The binder covered a mixed patch on an AraC family transcriptional regulator from Capnocytophaga, where hydrophobic side chains lay among charged ones and a helix ended in a loop with accessible backbone. All structures and effects on binding here were computed, not measured.

Target sequence: MPNADLDLILRKEVEKIFGKSVKDKPDSELLSDRISEEIREQISSQTIRRFWKLIQNGSNISPQTKDIFCRYIGFNDFKAFAENVQNNRVNTYDFSFLGNWQTISKYDKPL

Starting minibinder, 68 residues: SAEEIVRLAEEQAKKAKDKEEVKNGLYKFRRIVPRNYEARGLFDLFRKALKRVSKIFFKRLDEVLAAQ

The predicted pose of the binder on its target:
């Protein structure tokens, strides 16, 4: 799957956890604070604006930055995220939780 | 329920013995947010639970790092 498609999916998944679209500088600042608070990782609001294409001359985003976005949505790194997307194209749930997490599984519905 | 998610996070955090296990546990819990939920109120409830989960796992991380 092309990286541009994976980047789009990653933005959408981050916005789901964040709870809103990232449309401007205040959104980017809030997301930066949420990432620091929730997973203790640092991404500047300017880097977020580059990834969300809110500024015109955005350079490429480092692999380390993409790893941080992936951790925010529950993956160890971008490789794990990309493999999950390819293996579960319409389903984002991790089936390894079902055996020991049966009471949670009723909230893990397919897309 | 959201409270079940928090209770399970407390159980799993106790089992994590090193930095990698703590981080892997935290990321697993962040994956269980239902992405196809259309009811926004339910989504906010699970999002609040994820914040509580983060605090649980980072408390455990701090304990593990202090023991190094």
């Amino acid at each position: 799957m092309p990286n541009a498609d994976l980047d789009l999916i990653l933005r959408k998944e981050v916005e789901k956890i964040f709870g809103k679209s990232v449309k401007d500088k205040p959104d980017s600042e809030l997301l930066s604070d949420r990432i620091s608070e929730e997973i203790r990782e640092q991404i500047s609001s300017q880097t977020i604006r580059r990834f969300w294409k809110l500024i015109q001359n955005g350079s490429n985003i480092s692999p380390q930055t993409k790893d941080i976005f992936c951790r925010y949505i529950g993956f160890n790194d971008f490789k794990a995220f990309a493999e999950n997307v390819q293996n579960n194209r319409v389903n984002t749930y991790d089936f390894s939780f079902l055996g020991n997490w049966q009471t949670i599984s009723k909230y893990d519905k397919p897309l | 329920s959201a409270e079940e998610i928090v209770r399970l996070a407390e159980e799993q955090a106790k089992k994590a013995k090193d930095k990698e296990e703590v981080k892997n546990g935290l990321y697993k819990f962040r994956r269980i947010v239902p992405r196809n939920y259309e009811a926004r109120g339910l989504f906010d409830l699970f999002r609040k639970a994820l914040k509580r989960v983060s605090k649980i796992f980072f408390k455990r991380l701090d304990e593990v790092l202090a023991a190094q």

The binder's second helix lay along target R71 to N76, its third ran past target I17 and E38 to R40, and several side chains reached the target's tail around W101, I104 and Y107. Each mutant was compared with the reference, the best design so far, initially the starting sequence. Residues belong to the binder unless marked as the target's.

## Mutant 1: S54→R

The short version for S54→R: likely much worse binding. In helix 3, serine had rested against target E38 and hydrogen-bonded to its backbone. With arginine, the binder could not be placed reliably. Perhaps the long side chain was hard to accommodate in this particular background.

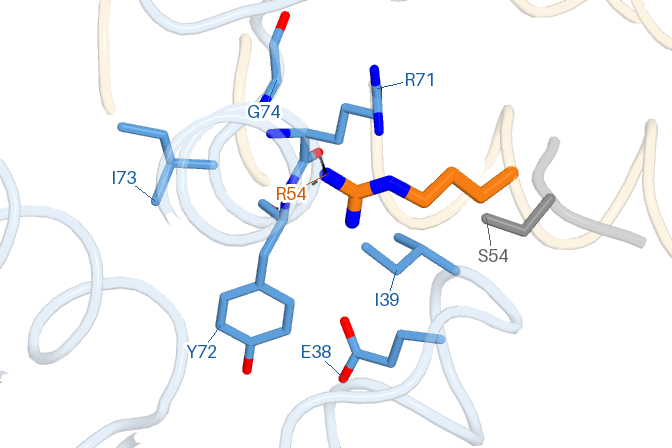
S54→R near target E38, I39 and Y72, with the old side chain in gray, the new one in orange and target residues in blue. Here and below, any dashes link polar atoms that lie close in one sampled model; the text counts only contacts that most of the models share.

## Mutant 2: F58→Y

The call for F58→Y was that predicted binding stayed flat. Phenylalanine in helix 3 had covered target E38, I39 and R40. Tyrosine kept the last two and hydrogen-bonded to the backbone of target I39. That bond may only have repaid the cost of taking a hydroxyl out of water.

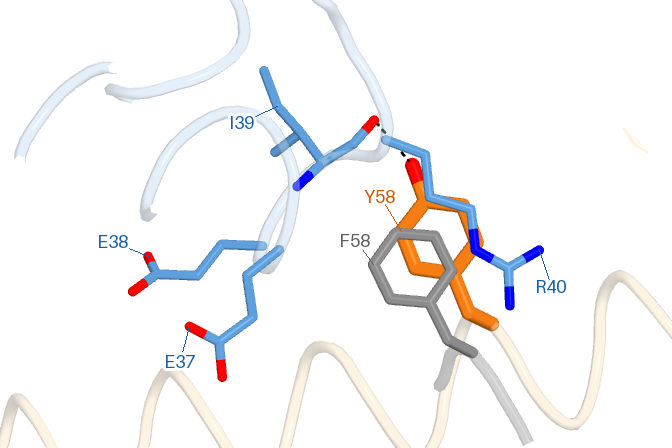
F58→Y beside target E37, E38, I39 and R40.

## Mutant 3: E4→Q/R30→K

Carrying E4→Q/R30→K, the binder was predicted to interact more weakly than the reference. In helix 1, position 4 went from no lasting contact to grazing the target's tail. In helix 2, lysine retained arginine's salt bridge to target E38, its contacts with target I39 and Y72, and its bond to the latter's backbone. However, the binder moved, and R47 lost its backbone bond to target I17. Lysine's fewer hydrogen-bond donors may have mattered, though neither replacement was tested alone.

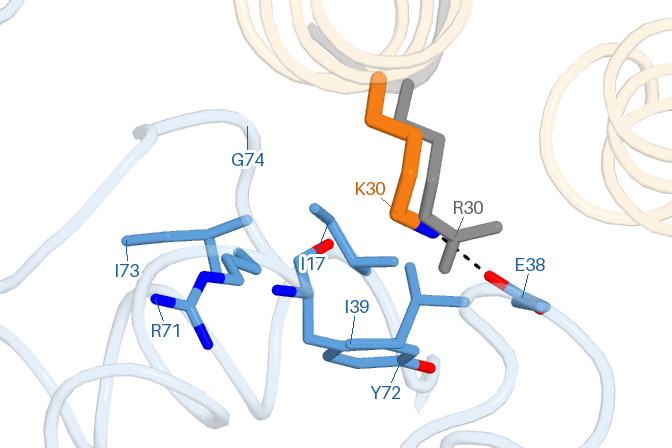
R30→K among target E38, I39 and Y72.

## Mutant 4: R30→Y/P34→A

For R30→Y/P34→A, the short version was likely much worse binding. No dependable arrangement of the complex emerged. Tyrosine could not reproduce R30's salt bridge to target E38, which made it a plausible culprit, but the helix 2 proline that had touched target Y107 was removed too.

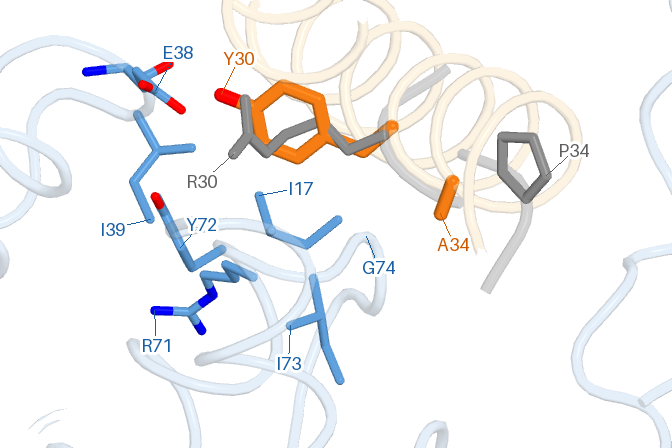
R30→Y/P34→A overlaid on the earlier pose, near target I17, E38, Y72 and I73.

## Mutant 5: R31→E/R47→K

The call on R31→E/R47→K: predicted binding fell sharply. R31 in helix 2 had bonded to the backbone of target G74, while R47 in helix 3 had engaged target E38 and the backbone of target I17. Glutamate cannot donate a hydrogen bond to a carbonyl, and lysine has less reach than arginine. Either could have hurt, and the docking was too uncertain to tell.

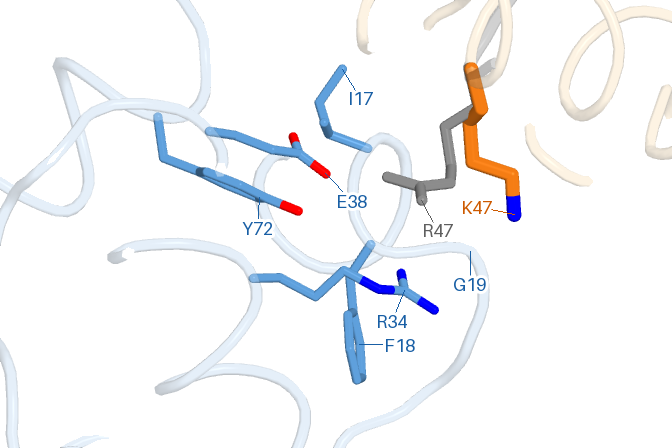
R47→K overlaid on the earlier pose, near target I17, R34 and E38.

## Mutant 6: K28→W/R35→I

With K28→W/R35→I, the modelled interaction was far weaker than the reference's. In helix 2, K28 had touched target F97, and R35 had paired with target E13 and bonded to the backbone of target I73. The mutant found no convincing placement. Added bulk at 28 and lost polar contacts at 35 were both possible causes.

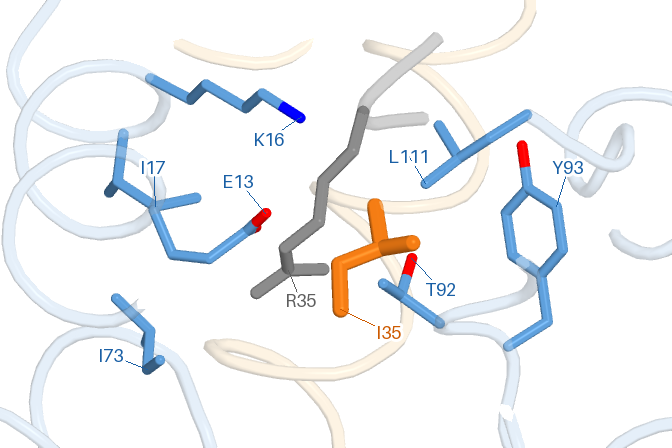
R35→I overlaid on the earlier pose, near target E13, K16 and I73.

## Mutant 7: P34→K

In short, P34→K likely left binding unchanged. The binder repositioned, and residue 34 left target Y107 to lie against target I17 and I73 and form a salt bridge with target E13. Those gains may have been offset by the like charge of nearby target K16, or by I5 and L8 leaving target I104.

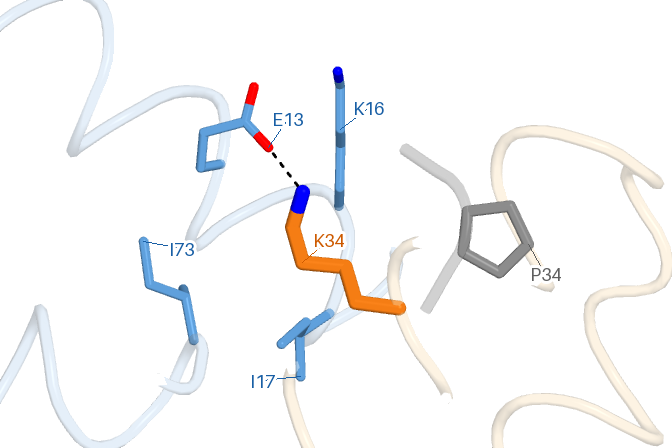
P34→K near target E13, K16, I17 and I73, with the old binder overlaid on the new pose.

## Mutant 8: K51→N/F58→Y

For K51→N/F58→Y, the call was a steep drop in predicted binding. Position 51 in helix 3 only brushed target E38 before and after, and Y58 made the same contacts as in mutant 2. Elsewhere, R47 lost its salt bridge to target E38. Since tyrosine alone had been neutral, suspicion fell on removing a positive charge near that glutamate, or on the combination.

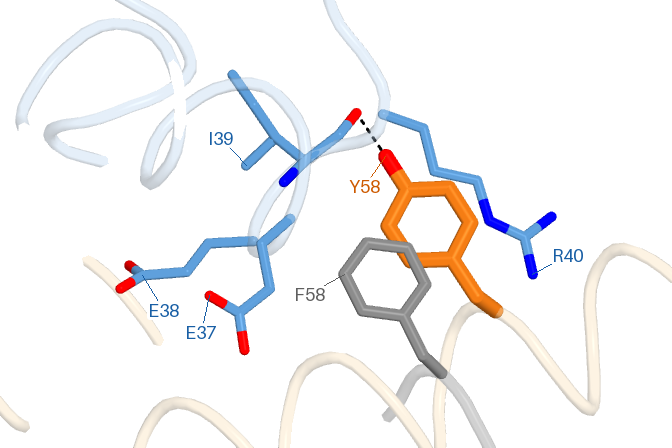
F58→Y next to target E38, I39 and R40.

## Mutant 9: L8→M/P34→G

Bearing L8→M/P34→G, the binder roughly matched the reference in predicted binding. Position 8 in helix 1 lost its contact with target I104, and glycine only skimmed target I17 as the binder resettled. L26 picked up target I39. Apparently, neither the proline nor these contacts with the target's tail were essential.

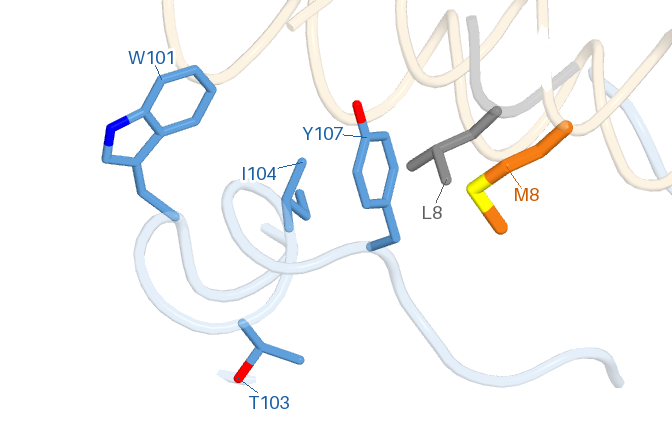
L8→M near target W101, I104 and Y107.

## Mutant 10: R35→E/F58→R

The short version for R35→E/F58→R: likely far poorer binding. The complex had no trustworthy geometry. Judging from the reference, the pair put a negative charge near target E13 and swapped an aromatic ring for a positive charge beside target R40. Repulsion was plausible at either site.

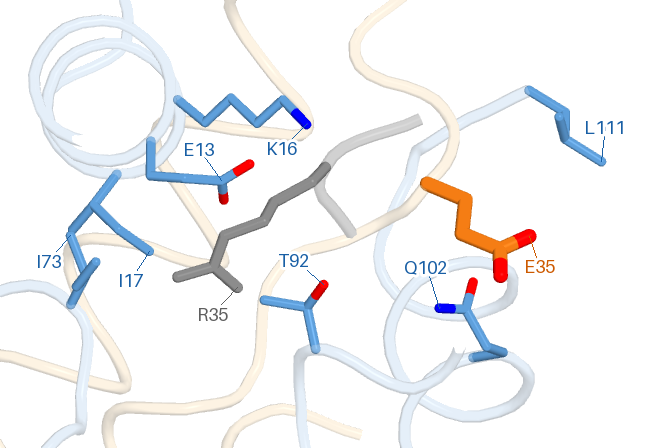
R35→E near target E13, K16 and I73.

## Mutant 11: P34→I

The call for P34→I was that predicted binding went up. Instead of touching target Y107, residue 34 now nestled against target I17 and I73. In the adjusted position, L26 reached target I39, Y27 hydrogen-bonded to target E41 and R31 bonded to the backbone of target I73, while I5 and L8 left target I104. Isoleucine probably suited the hydrophobic pair because it covered them without bringing lysine's charge. This became the reference.

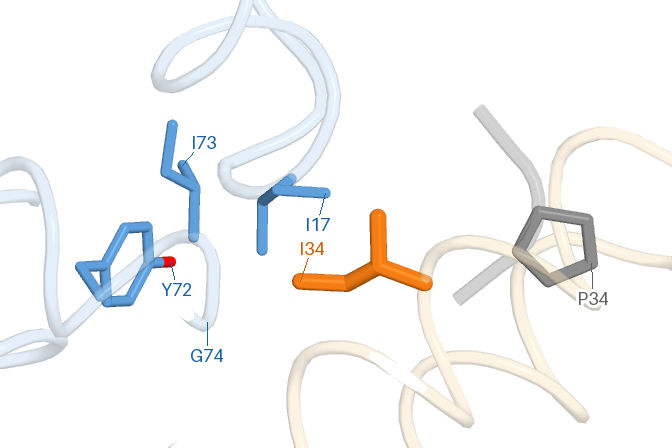
P34→I near target I17, Y72 and I73, with the old binder overlaid on the new pose.

## Mutant 12: F43→L/L50→I

Carrying F43→L/L50→I, the binder had a weaker computed interaction than the new reference. In helix 3, position 43 lost touch with target G19, and position 50 went from grazing target I17 to leaning on target E38. The binder also moved, breaking R31's bond to the backbone of target I73. That loss may have mattered, but could not be traced to one replacement.

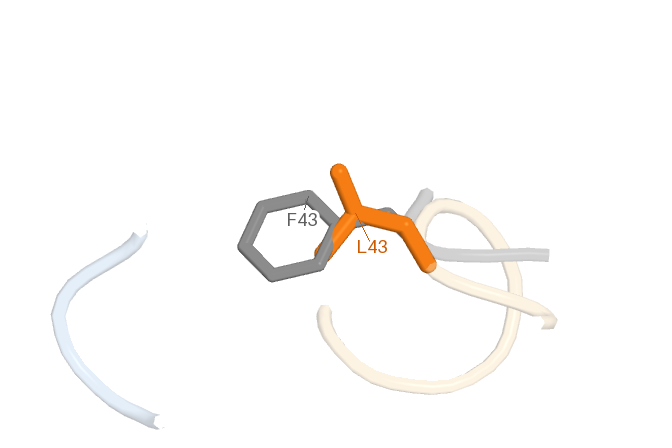
F43→L with the old binder overlaid on the new pose and no target residue close enough to draw.

## Mutant 13: R30→E/F43→L

Put briefly, R30→E/F43→L likely made binding much worse. The mutant could not be docked with any certainty. Glutamate put a negative charge where arginine had paired with target E38, an obvious liability, although losing F43's contact with target G19 could have contributed.

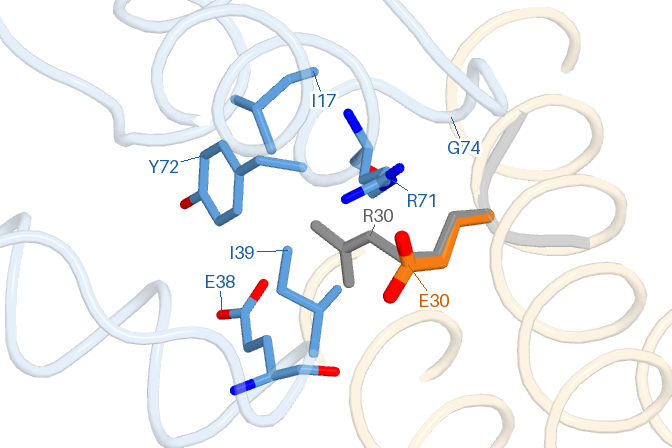
R30→E overlaid on the earlier pose, near target E38, I39 and Y72.

## Mutant 14: R35→V/S54→R

On R35→V/S54→R, the call was a rise in predicted binding. R35 had no persistent target contact in this reference, and neither did valine. R54 gave up serine's backbone bond but stayed against target E38 and formed a salt bridge with target E37. The binder moved, and R47 lost its own bridge to target E38.

The same arginine had fared very badly in mutant 1, so its value evidently depended on I34, V35 or the placement that came with them. Both replacements were carried forward.

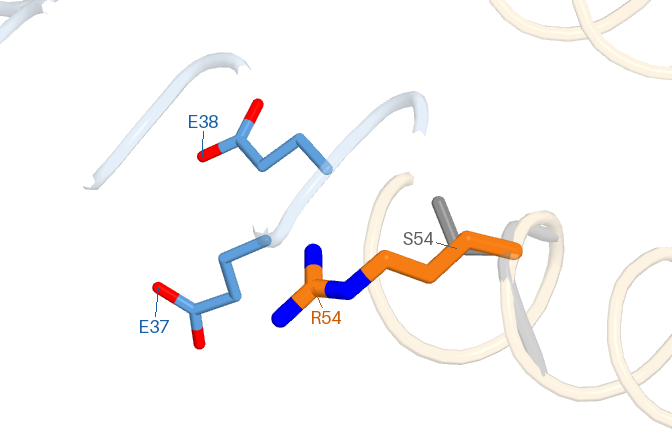
S54→R beside target E37 and E38, with the old binder overlaid on the new pose.

## Mutant 15: R54→S

With R54→S, the modelled interaction was weaker than the reference's. Serine recovered its bond to the backbone of target E38 but gave up the salt bridge to target E37. This reversion isolated position 54: in this background arginine was favored, probably for reaching the acidic side chain. R54 stayed.

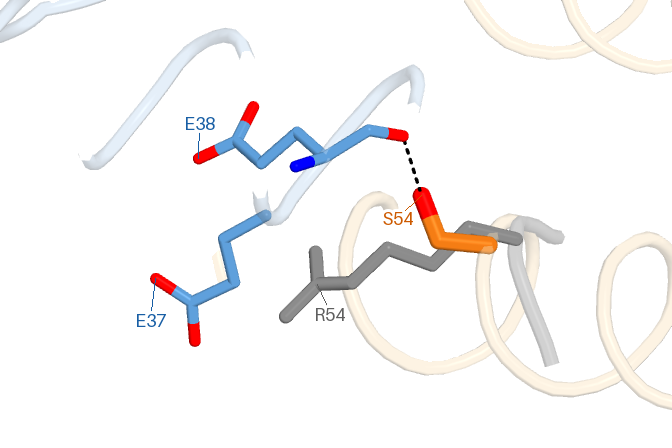
R54→S beside target E37 and E38.

## Mutant 16: R30→E

The short version for R30→E: likely much worse binding. The salt bridge to target E38 and the backbone bond to target Y72 vanished, leaving only glancing contacts. As the binder moved, L26 left target I39 and Y27 lost target E41 and R71. This single replacement supported R30 as an anchor, consistent with every earlier mutant that altered it.

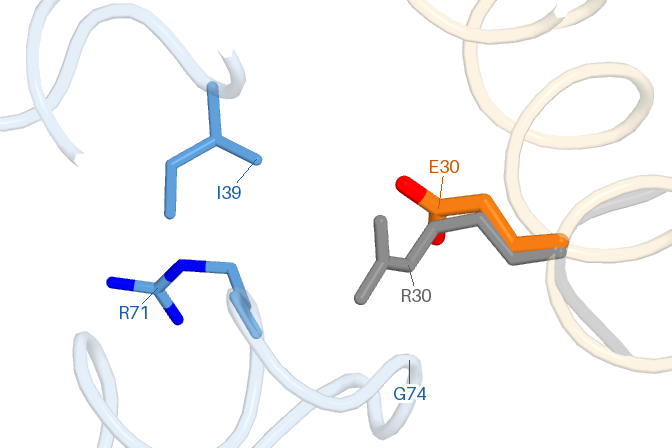
R30→E near target I39, R71 and G74, with the old binder overlaid on the new pose.

## Mutant 17: L26→K/F43→I

The call for L26→K/F43→I: predicted binding was far down. No credible bound arrangement resulted. L26 in helix 2 had sat against target I39, whereas F43 had only brushed target K16 and I17. A charge at that hydrophobic contact seemed the likelier problem, though the two were not separated.

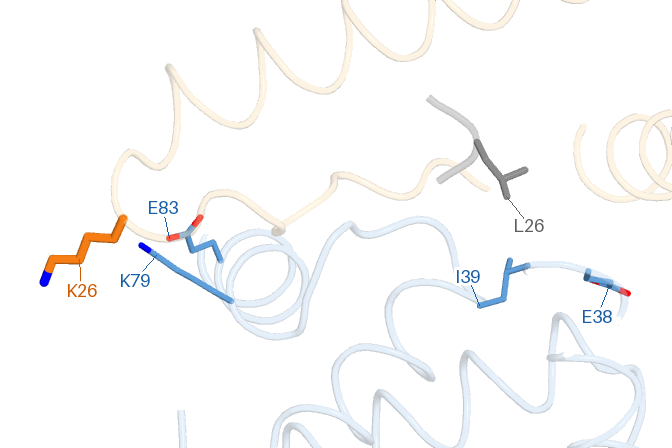
L26→K overlaid on the earlier pose, near target E38 and I39.

## Mutant 18: A16→S/F43→K

Carrying A16→S/F43→K, the binder was predicted to hold the target more strongly than the reference did. Neither S16, in a loop, nor K43 made lasting target contact. The binder's own E38 gained a contact with target I17, losing both an unfavorable approach to target E13 and a salt bridge with target K16. The contacts did not clearly explain the gain. Both replacements were kept.

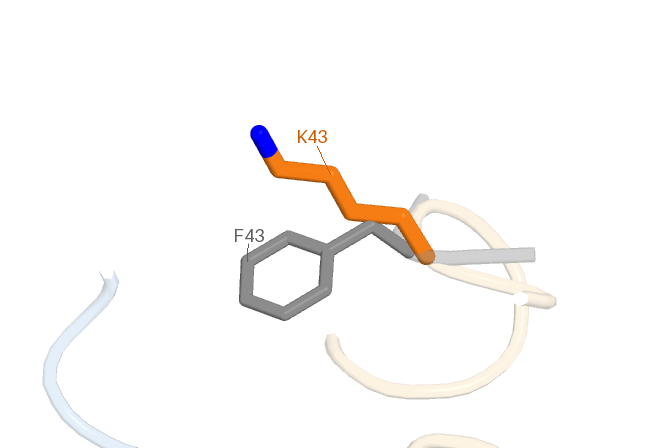
F43→K with the old binder overlaid on the new pose and no target residue within drawing range.

## Mutant 19: I34→E

In short, I34→E likely made binding far worse. The binder no longer had a well-defined position. Isoleucine had covered target I17 and I73, and a carboxylate there would probably be costly to bury. Lysine, tolerated earlier, had offered a longer hydrocarbon stem and the right charge for target E13.

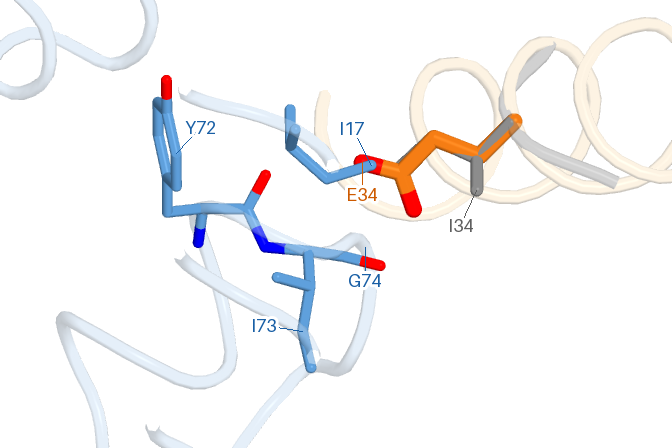
I34→E overlaid on the earlier pose, near target I17, Y72 and I73.

## The overall design and its lessons

The best design was mutant 18, carrying A16→S/P34→I/R35→V/F43→K/S54→R. Its predicted binding was far better than the start's, and its interface was modelled with confidence.

Final sequence: SAEEIVRLAEEQAKKSKDKEEVKNGLYKFRRIVIVNYEARGLKDLFRKALKRVRKIFFKRLDEVLAAQ

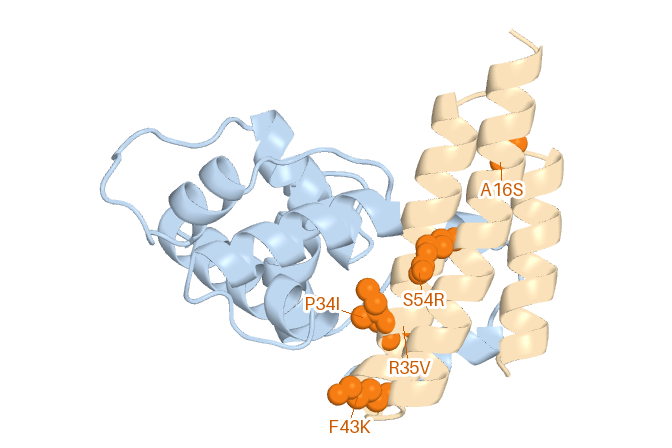
The final complex, with the target in pale blue, the binder in pale orange and side chains that differ from the start as orange spheres.

The predictions favored a binder centered on helix 2. Arginine at 30 paired with target E38 and bonded to the backbone of target Y72, and isoleucine at 34 covered target I17 and I73. Around them, L26 met target I39, K23 and Y27 engaged target E41, and R31 bonded to the backbone of target I73, though none of these supporting residues was tested alone.

On helix 3, the predictions favored arginine at 54 for target E37, with the caveat that it helped only once I34 and V35 were present. Either phenylalanine or tyrosine served at 58, over target I39 and R40. F46 added hydrophobic contact with target I17, and D62 paired with target R40. The early contacts with target I104 and Y107 appeared dispensable.

The clearest things to avoid were acidic residues at 30 and 34. Paired replacements also cautioned, less firmly, against a charge at 26, glutamate at 31, arginine at 58 and losing the lysine at 51. Overall, the predictions favored positive side chains for the target's glutamates, hydrogen-bond donors for its accessible backbone, and uncharged hydrophobic cover for its isoleucines.